# Substitutions in a minibinder against a bacterial ester cyclase

The target is a bacterial ester cyclase, possibly one domain of a larger protein: MPWQDNPMREQINPQEQSHLTDRQKKLLQIWVDNQETLNRGEFDKMDQYFHKDFSYGNPNRPDLGTYDQWKTSPVALYKTFFPAAYKTIDAVGKGDNEIWIYATHYCKHVGGPYMGIEPTGNEFQVYWFSIVKFKDDKIHHIFSISDVLSMLKDIGVKEIKQPTDPYK

The starting design is a helical minibinder of 78 residues: MINIEQFSDLFKKDPSIAKHMQEARKKGIKELKKVLKNILKNYPYNEQELSQLVGYSNLMGIPMKEIFKVIKEVVLES

Modelled complex:
Amino acid sequence: MPWQDNPMREQINPQEQSHLTDRQKKLLQIWVDNQETLNRGEFDKMDQYFHKDFSYGNPNRPDLGTYDQWKTSPVALYKTFFPAAYKTIDAVGKGDNEIWIYATHYCKHVGGPYMGIEPTGNEFQVYWFSIVKFKDDKIHHIFSISDVLSMLKDIGVKEIKQPTDPYK
Amino acid sequence: MINIEQFSDLFKKDPSIAKHMQEARKKGIKELKKVLKNILKNYPYNEQELSQLVGYSNLMGIPMKEIFKVIKEVVLES
Repeated sequence: MPWQDNPMREQINPQEQSHLTDRQKKLLQIWVDNQETLNRGEFDKMDQYFHKDFSYGNPNRPDLGTYDQWKTSPVALYKTFFPAAYKTIDAVGKGDNEIWIYATHYCKHVGGPYMGIEPTGNEFQVYWFSIVKFKDDKIHHIFSISDVLSMLKDIGVKEIKQPTDPYK
Repeated sequence: MINIEQFSDLFKKDPSIAKHMQEARKKGIKELKKVLKNILKNYPYNEQELSQLVGYSNLMGIPMKEIFKVIKEVVLES
């Protein structure tokens, strides 16, 4: 079954989130529109959602701090884990310019190696917590963290070798 | 050296380990809520501290779904 036909891949409906203010619903809609653009592989259209001063925060990925650096990530994931489908599952608003997101990324490992693992054909979901901050109705800052342990298990990583093992 | 498959297999083969993990999760959820409230007392909140709290809670076995339930509860109460 193609991932596009899986009912678990439907995006959150911002207008149905009664706990959000009208402003927060608008911000969530911008976020959903951005995710749907990525889901269609239309990476050349990403710029319309992002503020020129965009920054990305993830202590595990200091290499992705700028927009030009950050935008390589969904392209690489799309190539490696096709079909790649982002779905926001739940959200909460914090003030007038910030939404906090629980999301999933549906993946099938068919494209290229990841963490030294050649494509396995396995299907899995990566769960994300993200904070999305807006300026002038554009995405200005994303902070993200994912459930890495579950992802590594699902793609077949059996062991993570500590680089500072004192016995080696 | 962390063996993900070996760790997962121990969880499945010993019901007393599953019970201890469940009890640790309950205590971890209570502590997560307490620390999260403390982080969010200040504006701007410290994004690094929040990241570490969420990542650590997840690595200790609390599913991201449950972590977000706590986050949503705390944010809506504030």

The site lies mostly on the target's β-strands. Target W100, Y102, Y127, F129 and F143 give it an aromatic surface, extended by V92, I131 and I145. Among these sit the target's polar and charged residues H19, D90, K94, K133, H141 and D147.

The binder lays helices 4 and 5 across this surface. Binder helix 1 reaches toward the target's C-terminal region, while binder L40 and Y45 lie against target W100. All structures and binding outcomes here are computational predictions, and none has been measured.

Each mutant is built on the best design so far, which I call the reference, and compared with it. Substitutions are always in the binder.

## F to L at position 68

With F to L at position 68, the interface is predicted to become much weaker. The phenylalanine projects from helix 5 onto target D90, A91, W100, I101, Y102 and F129. Leucine still reaches D90, Y102 and F129, but loses the rest. Elsewhere, binder S8 loses its hydrogen bond to target K153, and binder L50 and N58 lose contact with target F129 and D147, respectively.

Both side chains are hydrophobic, so the likely problem is size and shape: leucine cannot cover the same surface as a broad, flat ring. F68 stays.

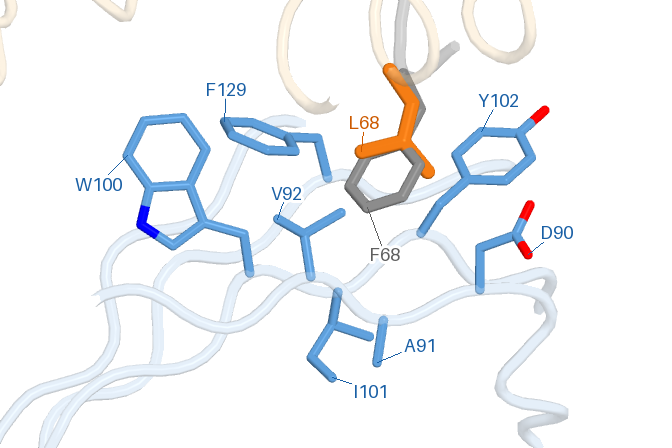
F to L at position 68 beside target D90, W100, Y102 and F129, with the old side chain in gray, the new one in orange and target residues in blue. Only one of the repeated predictions is pictured each time, with dashes for its possible hydrogen bonds; the description keeps to bonds found in a majority of the models.

## L to M at position 76

Engineered into the reference, L to M at position 76 is expected to preserve binding. Near the end of helix 5, either side chain rests against target H19 and V92. Methionine is more flexible but similar in bulk, and this spot seems to accept both shapes. With no clear gain, the leucine stays.

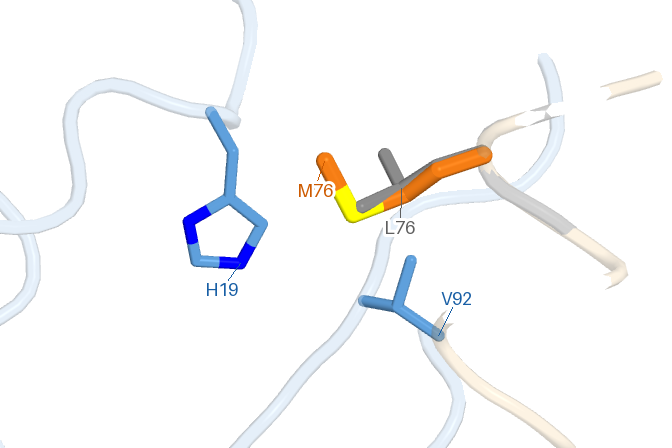
L to M at position 76, with target H19 and V92.

## E to D at position 47

With E to D at position 47 installed, the mutant is predicted to be an inferior binder. From helix 4, the glutamate forms a salt bridge with target K133, hydrogen-bonds to H141 and lies against F143. Aspartate keeps the salt bridge but loses the other partners. New contacts from binder Y45 to target W100 and from binder L50 to target I131 evidently do not compensate.

The charge is the same and the side chain is one methylene shorter, so I read this as a matter of reach. E47 is retained.

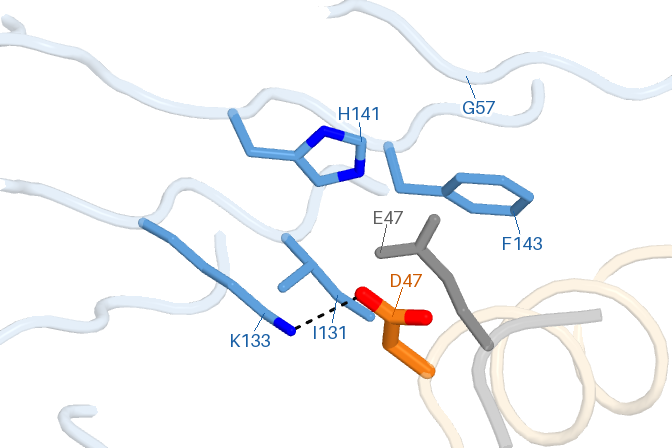
E to D at position 47, with target residues including K133, H141 and F143.

## S to K at position 78

Against the reference, S to K at position 78 comes out equivalent in predicted binding. The C-terminal serine only grazes target K94, and the lysine finds no lasting partner. Binder Y45 also loses its contact with target K94. A chain end can probably turn the added charge toward solvent, and the substitution is not kept.

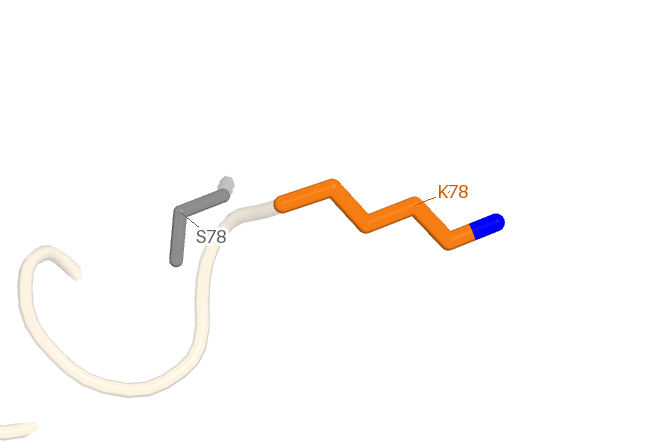
S to K at position 78, with the old binder laid onto the new pose and no target residue close enough to draw.

## N to L at position 58

The substitution N to L at position 58 helps binding in the prediction. This helix 4 residue sits against target D147 both before and after. The differences appear elsewhere: binder M64 gains contact with target W128 and F129, while binder E5 loses its salt bridge to target K158.

Leucine beside an aspartate is not an obvious choice, but the asparagine shows no hydrogen bond to D147 that would be sacrificed. A nonpolar side chain may help M64 settle against the aromatic surface, though that is an inference. This mutant becomes the reference.

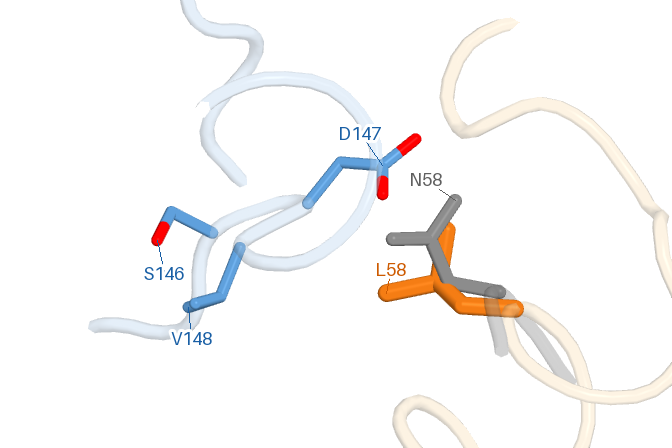
N to L at position 58, with target S146, D147 and V148.

## V to I at position 75

With V to I at position 75, the modelled interface becomes neither stronger nor weaker. In the current reference, this helix 5 valine touches target V92, K94 and W100. Isoleucine keeps V92 and W100 but loses K94. Both residues are β-branched and hydrophobic, and the extra carbon finds no new partner. V75 remains.

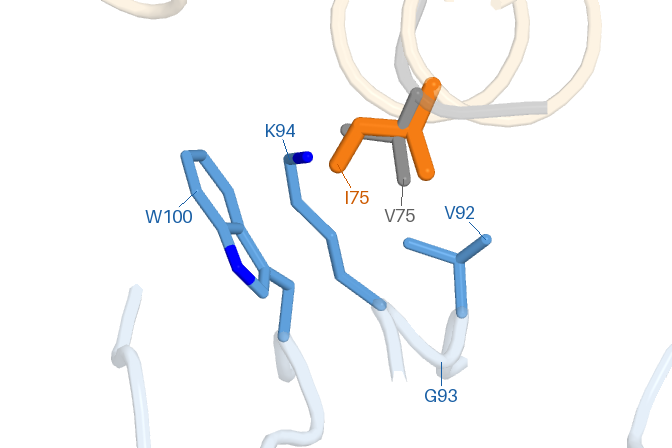
V to I at position 75, with target V92, G93, K94 and W100.

## F to Y at position 7

Introducing F to Y at position 7 leaves predicted binding about where it was. Neither ring makes sustained contact with the target from this position in helix 1, so the added hydroxyl has no evident role at the interface. The reference keeps F7.

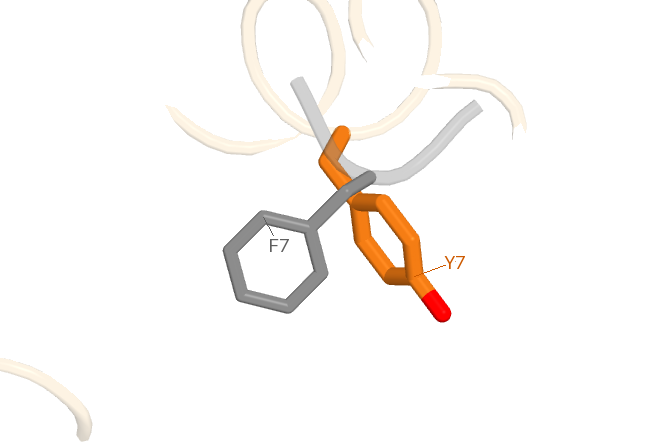
F to Y at position 7, with the old binder laid onto the new pose and no target residue within drawing range.

## E to D at position 47, again

Carrying E to D at position 47, the current reference is also expected to be a poorer binder. Glutamate engages target K133, H141 and F143, whereas aspartate now only brushes them and loses even the salt bridge. Binder I4 gains a backbone hydrogen bond to target K158 and binder E5 regains its salt bridge there, without making up the difference.

The same result in two backgrounds strengthens the case that the acid needs glutamate's length. E47 stays.

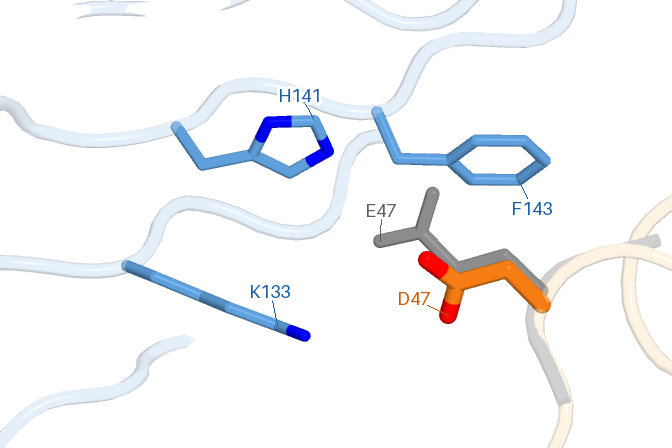
E to D at position 47, with target K133, H141 and F143.

## H to K at position 20

Compared with the reference, H to K at position 20 gives stronger predicted binding. Neither residue makes a persistent target contact from this position in helix 2. The binder shifts on the target, however: binder L40 leaves target W100, and binder Y45 loses both its contact with target K94 and its hydrogen bond to target E98.

These contacts do not explain the gain. Lysine generally favors a helix more than histidine does, so the effect could be indirect, through the binder's own structure. K20 is carried forward with L58 in the new reference.

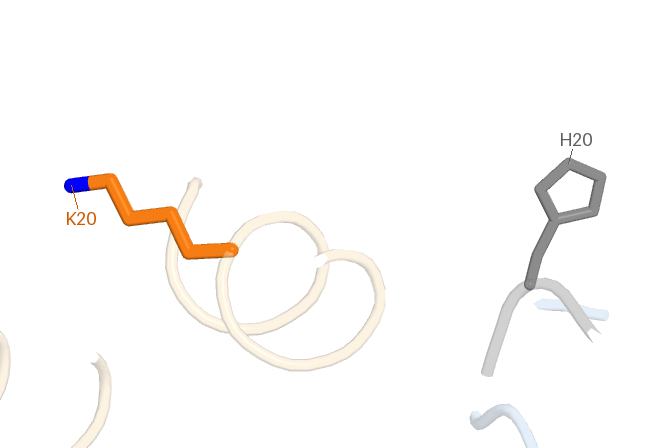
H to K at position 20, with the old binder laid onto the new pose and no target residue near enough to show.

## V to I at position 75, again

Evaluated in this new background, V to I at position 75 neither helps nor hurts computed binding. As before, isoleucine holds on to target V92 and W100 and gives up K94. The shifted pose apparently offers no more use for the extra bulk, and valine stays.

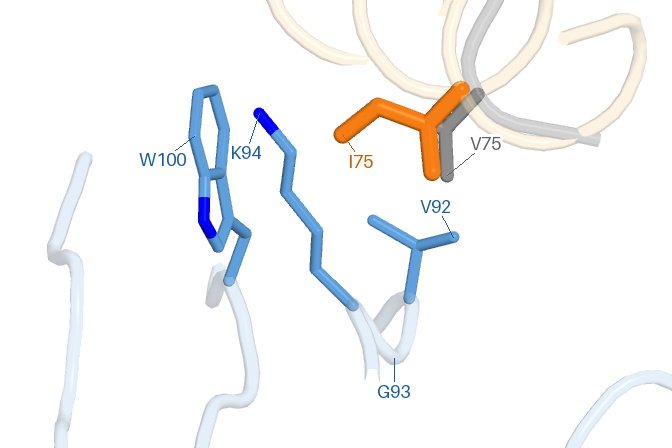
V to I at position 75, shown with target V92, G93, K94 and W100.

## I to L at position 29

Under I to L at position 29, the interface is predicted to keep about the same strength. This helix 3 position has no regular contact with the target in either form. Moving a branch within a hydrophobic side chain is a modest change, and it is not adopted.

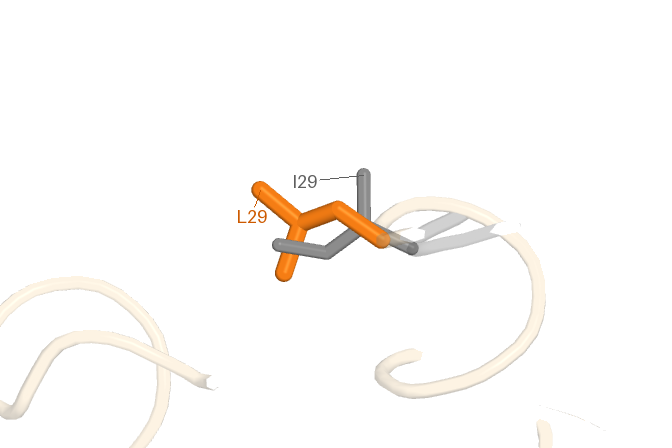
I to L at position 29, with no target residue close enough to draw.

## Q to M at position 48

Built into the reference, Q to M at position 48 maintains predicted binding. The glutamine on helix 4 only skims target F143, while methionine settles against the ring. Methionine and an aromatic ring are good chemical partners, but here the added contact brings no clear benefit, perhaps because it is peripheral. Q48 remains.

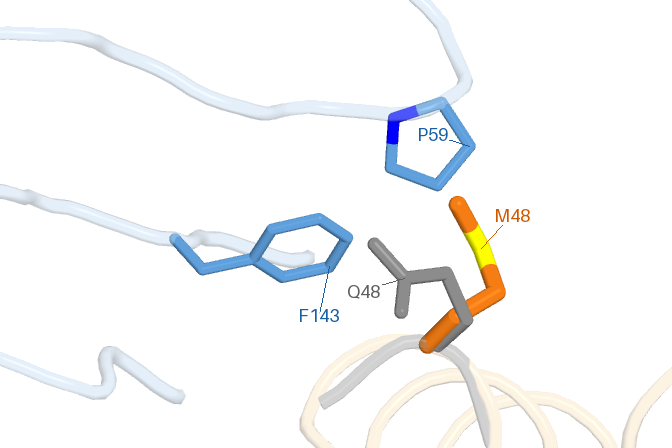
Q to M at position 48, with target P59 and F143.

## K to H at position 27

With K to H at position 27 in place, the mutant is modelled as an equivalent binder. Neither side chain holds a target contact from this part of helix 2. Since the reverse exchange mattered at position 20, there seems to be no general preference for lysine along this helix. K27 is kept.

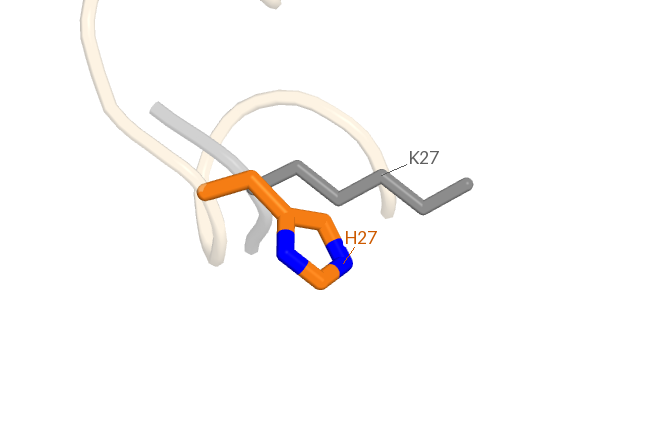
K to H at position 27, with no target residue within drawing range.

## G to K at position 55

Relative to the reference, G to K at position 55 is computed to bind more weakly. The glycine in helix 4 makes only glancing contact with target I145. Lysine lies against target P59 and I145 and hydrogen-bonds to target N60. The pose also shifts, restoring the contacts of binder L40 and Y45 that disappeared when K20 came in.

More contacts therefore need not mean a better prediction. One reading is that a side chain here pushes helix 4 out of a more favorable position. G55 stays.

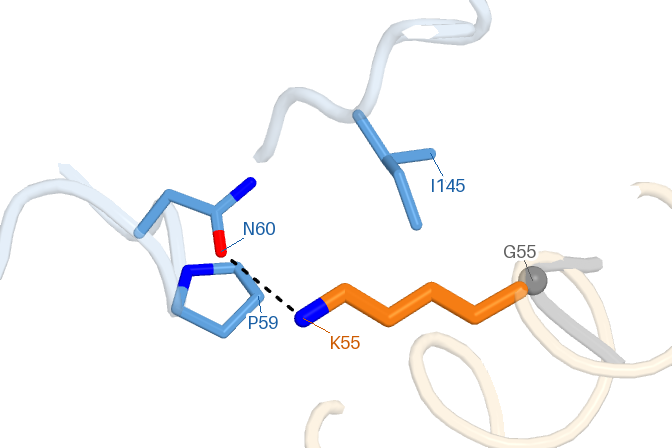
G to K at position 55, with target P59, N60 and I145.

## G to N at position 55

The substitution G to N at position 55 also hurts predicted binding. Asparagine, like glycine, hardly touches target I145, yet the pose moves again and the same contacts of binder L40 and Y45 return.

Asparagine is neutral and shorter than lysine, so neither positive charge nor great length accounts for both results. More likely, the reference pose leaves little room here for a side chain. The glycine is retained.

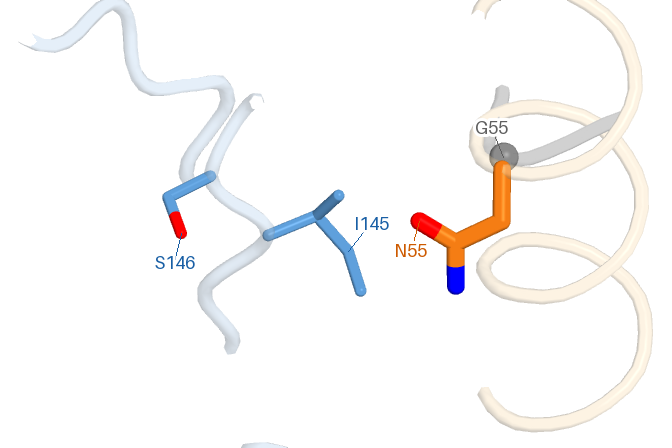
G to N at position 55, with target I145 and S146.

## L to V at position 58

With L to V at position 58, the predicted interface is about as strong as before. Valine sits against target D147 just as leucine does. Taken with the earlier gain over asparagine, this suggests that nonpolar character matters more here than exact size. L58 stays.

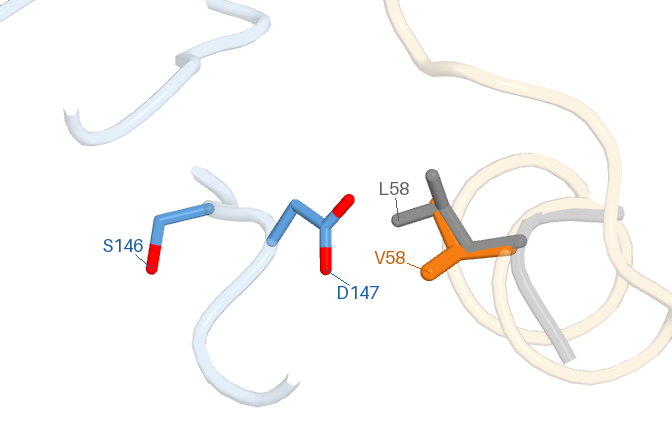
L to V at position 58, with target S146 and D147.

## The final design

The best design carries N to L at position 58 and H to K at position 20. Its interface is confidently modelled, and it is predicted to bind better than the starting design.

Its sequence is: MINIEQFSDLFKKDPSIAKKMQEARKKGIKELKKVLKNILKNYPYNEQELSQLVGYSLLMGIPMKEIFKVIKEVVLES

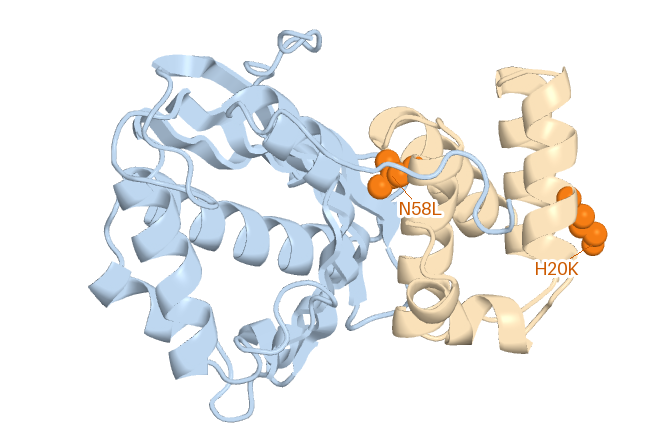
The final complex, with the target in pale blue, the binder in pale orange and the side chains that differ from the start as orange spheres.

## What this target wants from a binder

The predictions favor two helices laid across the target's aromatic strands. On helix 5, they favor a large aromatic ring at binder position 68, against target W100, Y102 and F129. On helix 4, they favor glutamate at 47, long enough to engage target K133, H141 and F143 together, along with glycine at 55 and a nonpolar residue such as leucine or valine at 58.

Binder L50, V54, M64 and I71 supply hydrophobic packing around target F129. Binder S51 and K65 touch target F143 and Y102, respectively, and binder K72 forms a salt bridge with target D90. None of these was varied, so their importance is inferred from the structure alone. Binder positions 75 and 76, over target V92, tolerate the similar hydrophobic residues tried. Away from the interface, lysine is favored over histidine at 20, for reasons the contacts leave open.

The predictions argue against shrinking the ring at 68 to leucine, shortening the acid at 47, or replacing the glycine at 55 with a bulky side chain, even one that makes new contacts.